Side-chain swaps in a minibinder against bacteriohemerythrin

The target was bacteriohemerythrin from Pseudomonadota.

Target sequence: MAEYLHWDPGIRVGIEEIDLEHQTFVLLINQLDRQRNNPQMAPRLLQALAKYATFHFQSEENLMYANGYPLFEEHWKLHLELLEHLNNILLRFHGGKIDSTEMLQFLKDWYCHHTAHEDMKFAEYLKLQGQTQIIC

Starting binder sequence: DLLEEAKEVSDYFKRNYRRRGSAESFRESFRAFVRLLRAIDENDDDDEEVWEFIDDIMDQMLDITVALLSQ

In silico complex, binder last:
Amino acid sequence: MAEYLHWDPGIRVGIEEIDLEHQTFVLLINQLDRQRNNPQMAPRLLQALAKYATFHFQSEENLMYANGYPLFEEHWKLHLELLEHLNNILLRFHGGKIDSTEMLQFLKDWYCHHTAHEDMKFAEYLKLQGQTQIIC
Amino acid sequence: DLLEEAKEVSDYFKRNYRRRGSAESFRESFRAFVRLLRAIDENDDDDEEVWEFIDDIMDQMLDITVALLSQ
Repeated sequence: MAEYLHWDPGIRVGIEEIDLEHQTFVLLINQLDRQRNNPQMAPRLLQALAKYATFHFQSEENLMYANGYPLFEEHWKLHLELLEHLNNILLRFHGGKIDSTEMLQFLKDWYCHHTAHEDMKFAEYLKLQGQTQIIC
Repeated sequence: DLLEEAKEVSDYFKRNYRRRGSAESFRESFRAFVRLLRAIDENDDDDEEVWEFIDDIMDQMLDITVALLSQ
């Protein structure tokens, strides 16, 4: 049976630390999928994933700030919005207002949208900085 | 043993935080954390005690990352 979310090398952004952090998201989401019907583990895993998301966004922000990313403030605001949506899903799942299928669909869309679009913009900026400064 | 590995990874982060560790030391600890998660994934582990350590490790990672920003 296929994994719920598959990490494909084609979605790498090209920043080693960020790519490893994204792979870790996939591991956590897939573990949550495997435990989705475990009433003790699913809430724990979702809470762990929320903590991980906070760490990961802070890690990205540190890197963006250190590199003078011109869209830093825009990306930072996107991270705040994503964390707010994630916290809302946590509360609704804990309160029994959504089931595990809805939760996992949210997480897949939430993860894929951010990584495929917004983090790639930062990676492309870094490539342009290298090309502008030094030809590799 | 996944439980023993989880304890070791948690200790790596505690030592890193207490010693005001470098970004390099943090990256080594993070890679150990990823190896732990892969091992849990390969064994389909649902041991609550292992995941209690994972939760604690998550708290430590955030604390360290916030501390690095404020330097």

All structures and binding outcomes described here were computed by a prediction model, and none was measured.

The first trial was W51I, in the binder's third helix, where the tryptophan lay against the target's L28, Q31, M41 and L45. As I read the prediction, the swap was a loss for binding. Isoleucine kept M41 and L45 but no longer reached L28 or Q31, probably because it was too short to span this largely nonpolar patch.

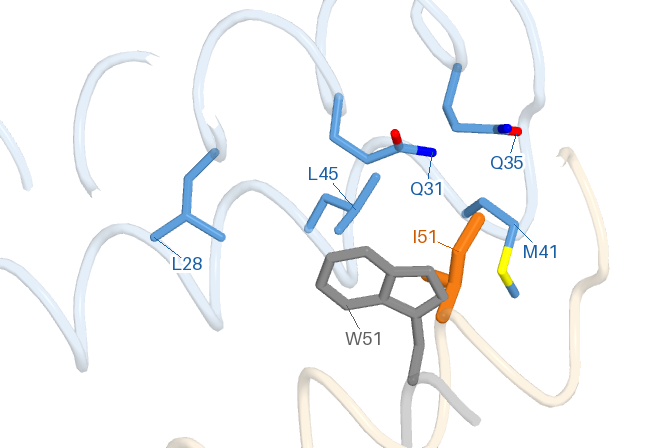
W51I with target residues L28, Q31, M41 and L45; in the close-ups, the old side chain is gray, the new one orange and the target's residues blue. Throughout, dashed lines are the polar contacts of just the one model drawn; the discussion ignores those that don't recur across predictions.

The next trial, F30N, replaced a second-helix phenylalanine that touched the target's L20, E21, Y52 and F55. Predicted binding strength came out lower than for the parent sequence. Asparagine only grazed F55, and a small polar amide was likely a poor substitute for a ring among leucine and aromatic side chains.

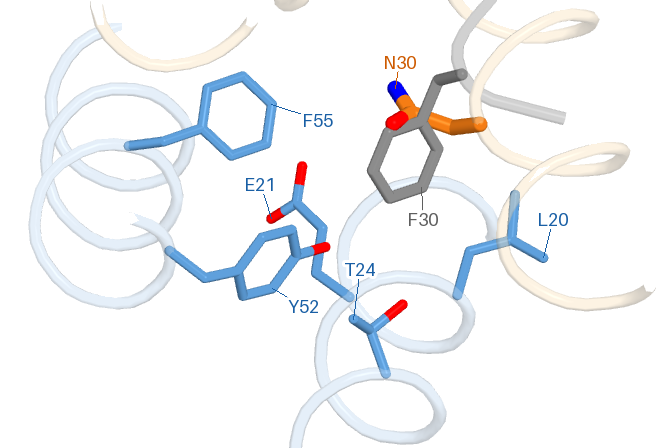
F30N with target residues L20, E21, Y52 and F55.

M61L changed a third-helix methionine resting against the target's Y52 and F55. The bottom line was that predicted binding was about the same. Leucine met both rings too, suggesting that another nonpolar side chain of similar size could do the job. The parent sequence kept methionine.

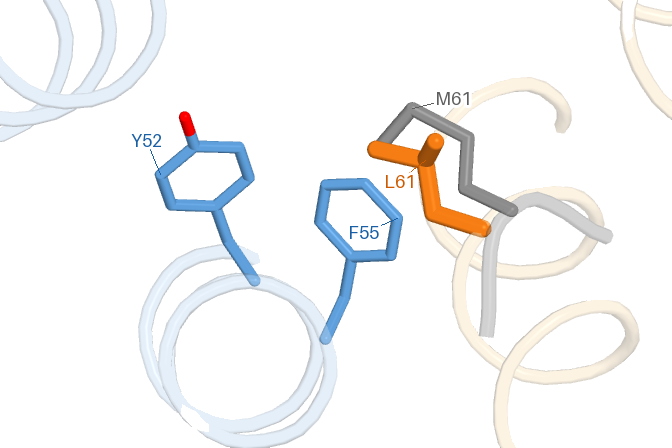
M61L with target residues Y52 and F55.

F33K altered a second-helix phenylalanine that only brushed the target's T24 and Y52. On my reading, this was a large loss for predicted binding. The model could not place the variant on the target with confidence, so its contacts were unknown. Lysine may have put a charge somewhere poorly solvated, or disturbed the binder's own packing.

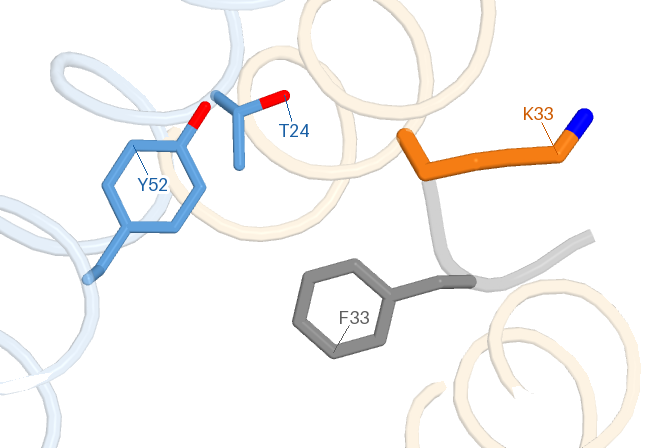
F33K, laid onto the earlier design's pose, with target residues T24 and Y52.

E48P put proline into the third helix in place of a glutamate touching the target's M41. Predicted binding seemed level with the parent sequence, which stayed unchanged. Proline made only glancing contact with the target's R44. It was perhaps tolerated because a helix's first turn does not need the backbone NH that proline lacks.

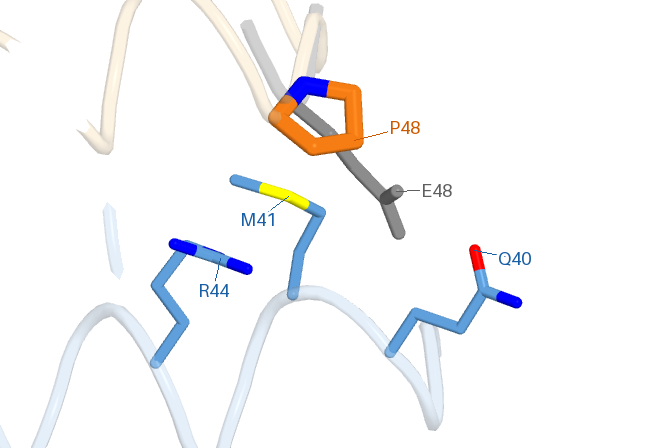
E48P with target residues Q40, M41 and R44.

D55N neutralized a third-helix aspartate that lay against the target's K51 and formed a salt bridge with it. The upshot was improved predicted binding, and the variant became the parent sequence. Asparagine hydrogen-bonded to K51 and to the backbone of the target's R44 and A48, while touching Q47 and A48. A neutral polar group may have been easier to bury here than a carboxylate, which is costly to strip of water.

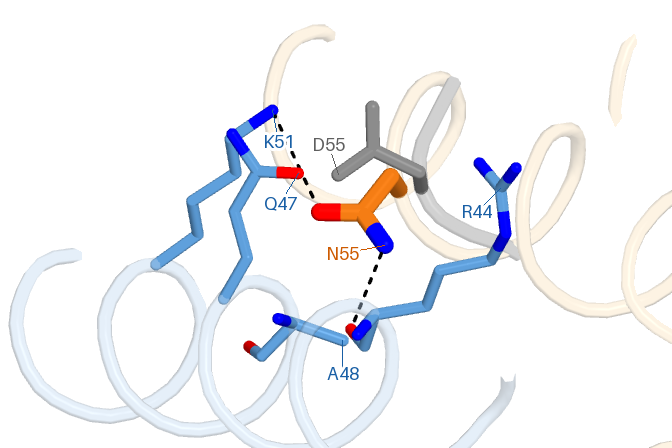
D55N with target residues R44, Q47, A48 and K51.

W51F tried a smaller aromatic in place of the binder's tryptophan, which now touched the target's L28, Q31, M41, L45 and A48. I read the prediction as a loss for binding. Phenylalanine held Q31, M41 and L45 but gave up L28 and A48. Aromatic character alone was apparently not enough, and the breadth of the indole probably mattered.

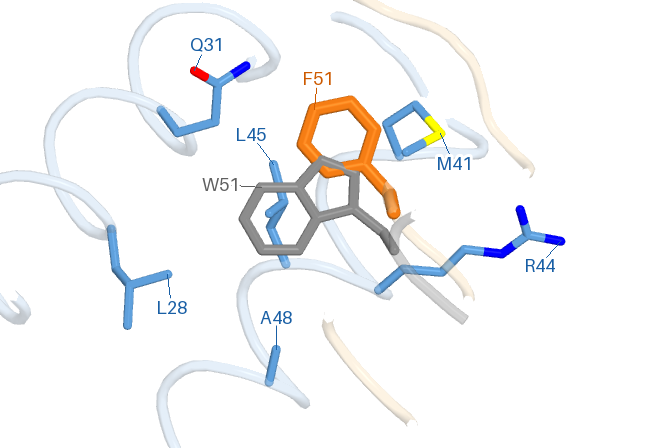
W51F with target residues L28, Q31, M41, L45 and A48.

D41N changed a second-helix aspartate that formed a salt bridge with the target's R34. Binding was predicted to be about as strong as for the parent sequence, so the swap was not kept. A hydrogen bond to R34 involving backbone replaced the bridge, which suggested that the charge pair had been worth little overall.

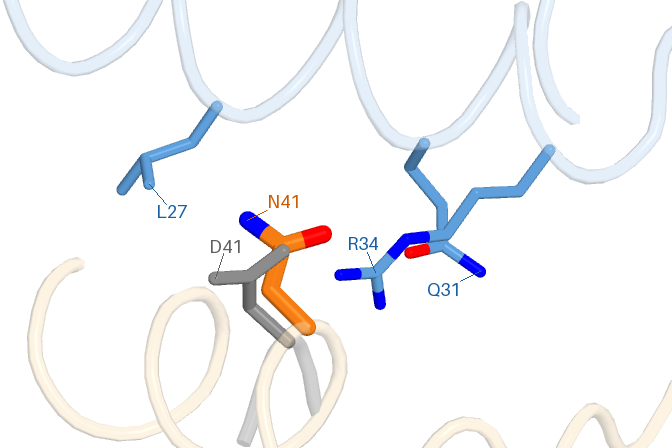
D41N with target residues L27, Q31 and R34.

T65H replaced a third-helix threonine that touched the target's F55, Q58 and S59 and had a backbone hydrogen bond with N62. In short, predicted binding was poorer. Histidine retained F55 and S59 and hydrogen-bonded to N62, but it lost Q58, as did the binder's L62 and V66. The bulkier ring may have nudged this end of the helix away.

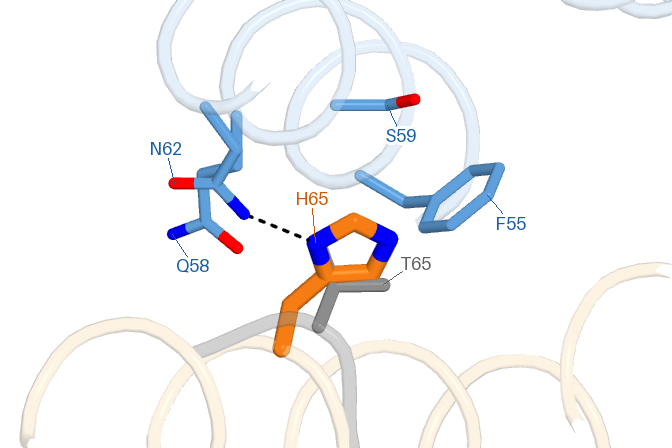
T65H with target residues F55, Q58, S59 and N62.

D41S returned to the binder aspartate paired with the target's R34. As I saw it, the prediction was a gain for binding, and the swap joined D55N in the parent sequence. Serine only skimmed the target's L27, Q31 and R34, so the contacts did not explain the gain. Since neutral asparagine had not helped, small size may have mattered more than removing the charge.

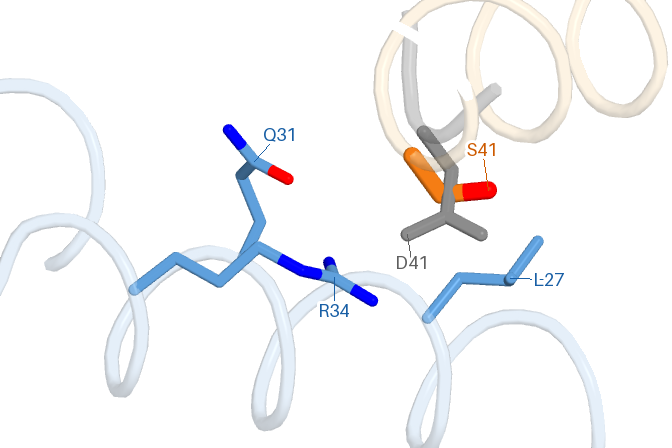
D41S with target residues L27, Q31 and R34.

W51I was then tried on the updated parent sequence, whose tryptophan still covered the target's L28, Q31, M41, L45 and A48. Predicted binding strength fell far below that of the parent. Isoleucine again reached only M41 and L45, and the binder's T65 lost the target's F55 and S59. The tryptophan probably helped seat the whole helix.

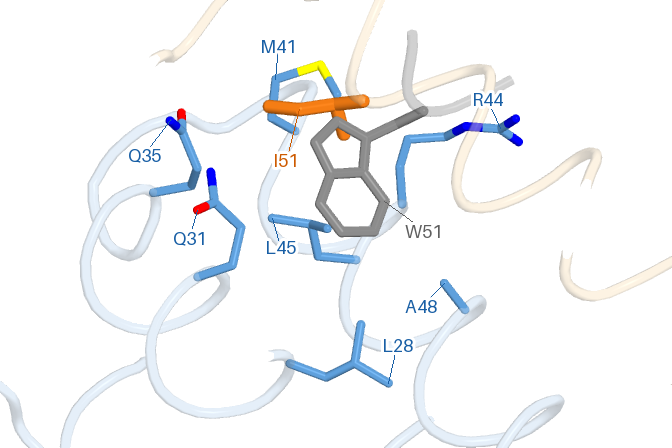
W51I with target residues L28, Q31, M41, L45 and A48.

L62P replaced a leucine well inside the third helix, lying against the target's T54, F55 and Q58. The bottom line was much poorer predicted binding. Proline held no lasting contact with the target, and the binder's E48 and W51 lost contacts too. It likely distorted the helix besides removing a nonpolar side chain, and this trial could not separate those effects.

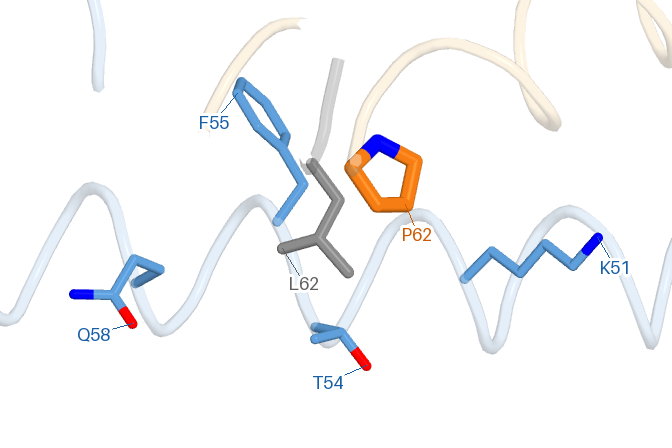
L62P with target residues T54, F55 and Q58.

N55S shortened the binder asparagine that touched the target's Q47 and A48 and hydrogen-bonded to the backbone of R44 and A48. To my eye, it was a non-event for predicted binding, and asparagine stayed. Serine gave up those contacts and hydrogen-bonded to the target's K51. The earlier gain therefore probably owed more to having an uncharged polar residue here than to asparagine's particular bonds.

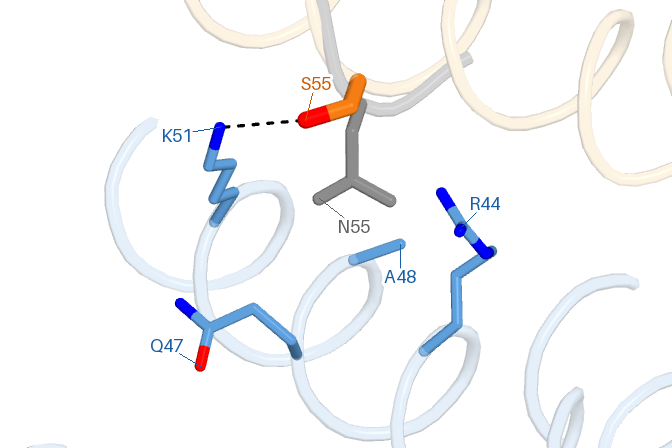
N55S with target residues R44, Q47, A48 and K51.

F30I put a branched aliphatic side chain in place of the binder ring touching the target's L20, E21, T24, Y52 and F55. Predicted binding was far weaker than for the parent sequence. Isoleucine kept only F55. Taken with F30N, this suggested that the site needed the reach and flat shape of a ring, beyond simple hydrophobicity.

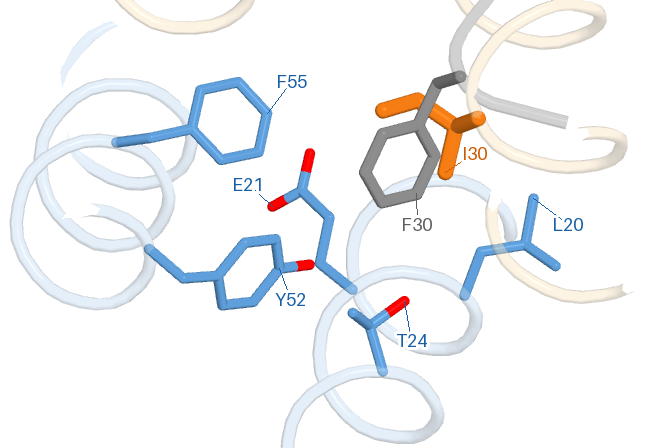
F30I with target residues L20, E21, T24, Y52 and F55.

L69G removed a side chain near the end of the third helix, where leucine rested against the target's N62. The upshot was improved predicted binding, and the swap was carried into the parent sequence. Glycine hardly met N62, and no new contact accounted for the gain. Leucine may have been an awkward neighbour for that polar amide, or glycine may have let the helix end relax.

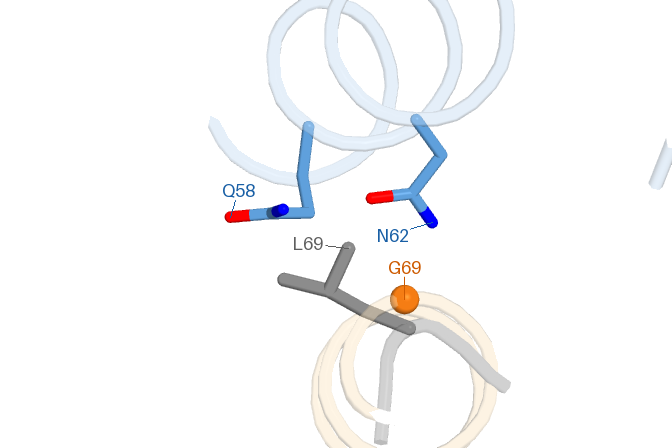
L69G with target residues Q58 and N62.

M58I changed a third-helix methionine nestled among the target's L28, A48, K51 and Y52. I took the prediction as no real change in binding, and methionine was retained. Isoleucine lost L28 but kept the others, while the binder's F33 gained contact with Y52. The remaining nonpolar packing was apparently sufficient.

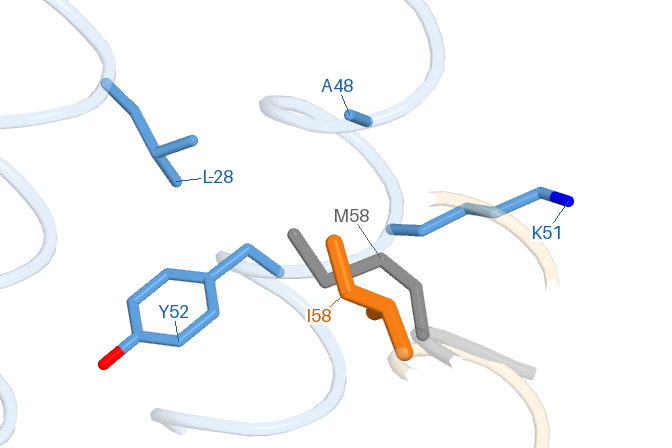
M58I with target residues L28, A48, K51 and Y52.

D59Y replaced a third-helix aspartate that lay alongside the target's K51 and formed a salt bridge with it. Predicted binding strength dropped below that of the parent sequence. Tyrosine still touched K51 but could not pair with its charge. With binder position 55 already neutral, this acid may have been the lysine's main partner, although tyrosine's bulk could also have contributed.

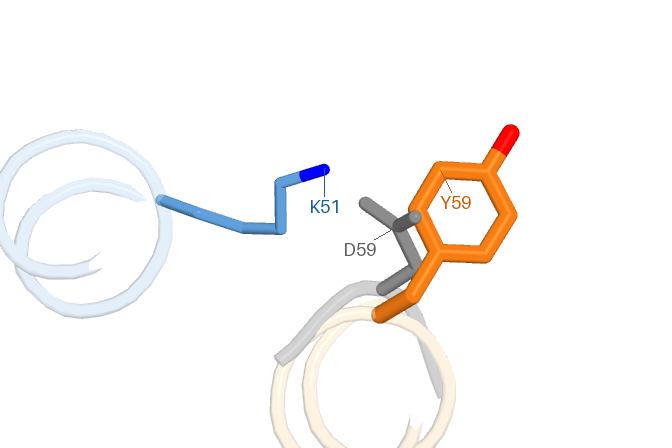
D59Y with target residue K51.

E48P was tried again, with the binder's glutamate now touching the target's Q40, M41 and R44. In sum, predicted binding was essentially unaffected, and the swap was not adopted. Proline touched the same residues, again suggesting that this position did not depend on a negative charge.

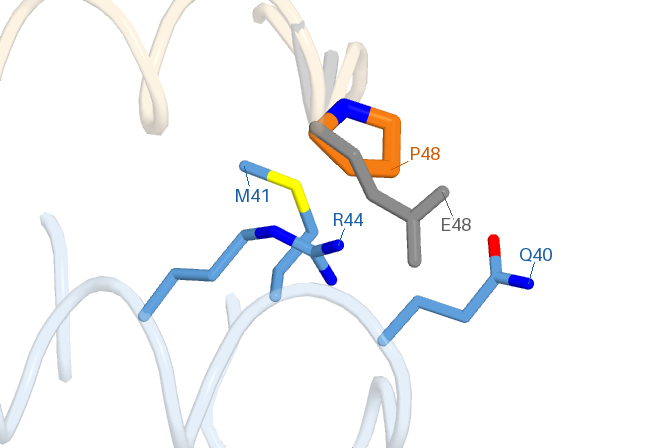
E48P with target residues Q40, M41 and R44.

The best design carried D41S, D55N and L69G. It was predicted to bind far better than the starting design, with a confidently modelled interface.

Final binder sequence: DLLEEAKEVSDYFKRNYRRRGSAESFRESFRAFVRLLRAISENDDDDEEVWEFINDIMDQMLDITVALGSQ

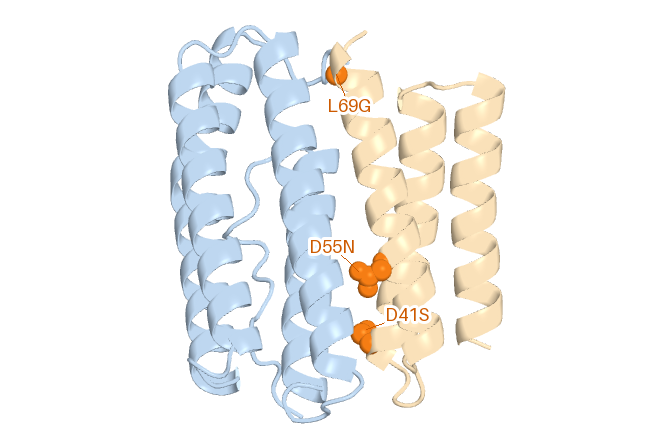
The whole final complex, with the target pale blue, the binder pale orange and the side chains that differ from the start as orange spheres.

The predictions favored large aromatic side chains at two binder positions: tryptophan at 51, over the target's L28, Q31, M41, L45 and A48, and phenylalanine at 30, against its L20, E21, T24, Y52 and F55. Every smaller replacement tried at either position weakened predicted binding. Between these anchors, binder positions 58 and 61 accepted methionine or a similar nonpolar residue. Farther along the helix, leucine at 62 and a compact threonine at 65 suited the target surface around F55 and Q58.

Around the target's K51, the predictions favored a neutral polar residue at binder position 55 and an aspartate at 59, so each salt bridge had to be judged separately. At the edges they preferred small residues, serine at binder position 41 and glycine at 69, for reasons the contacts left unclear. The changes to avoid were shrinking either aromatic anchor, putting lysine in place of the binder's F33, introducing rings at 59 or 65, and placing proline within the helix at 62, although proline was tolerated near the helix's start at 48.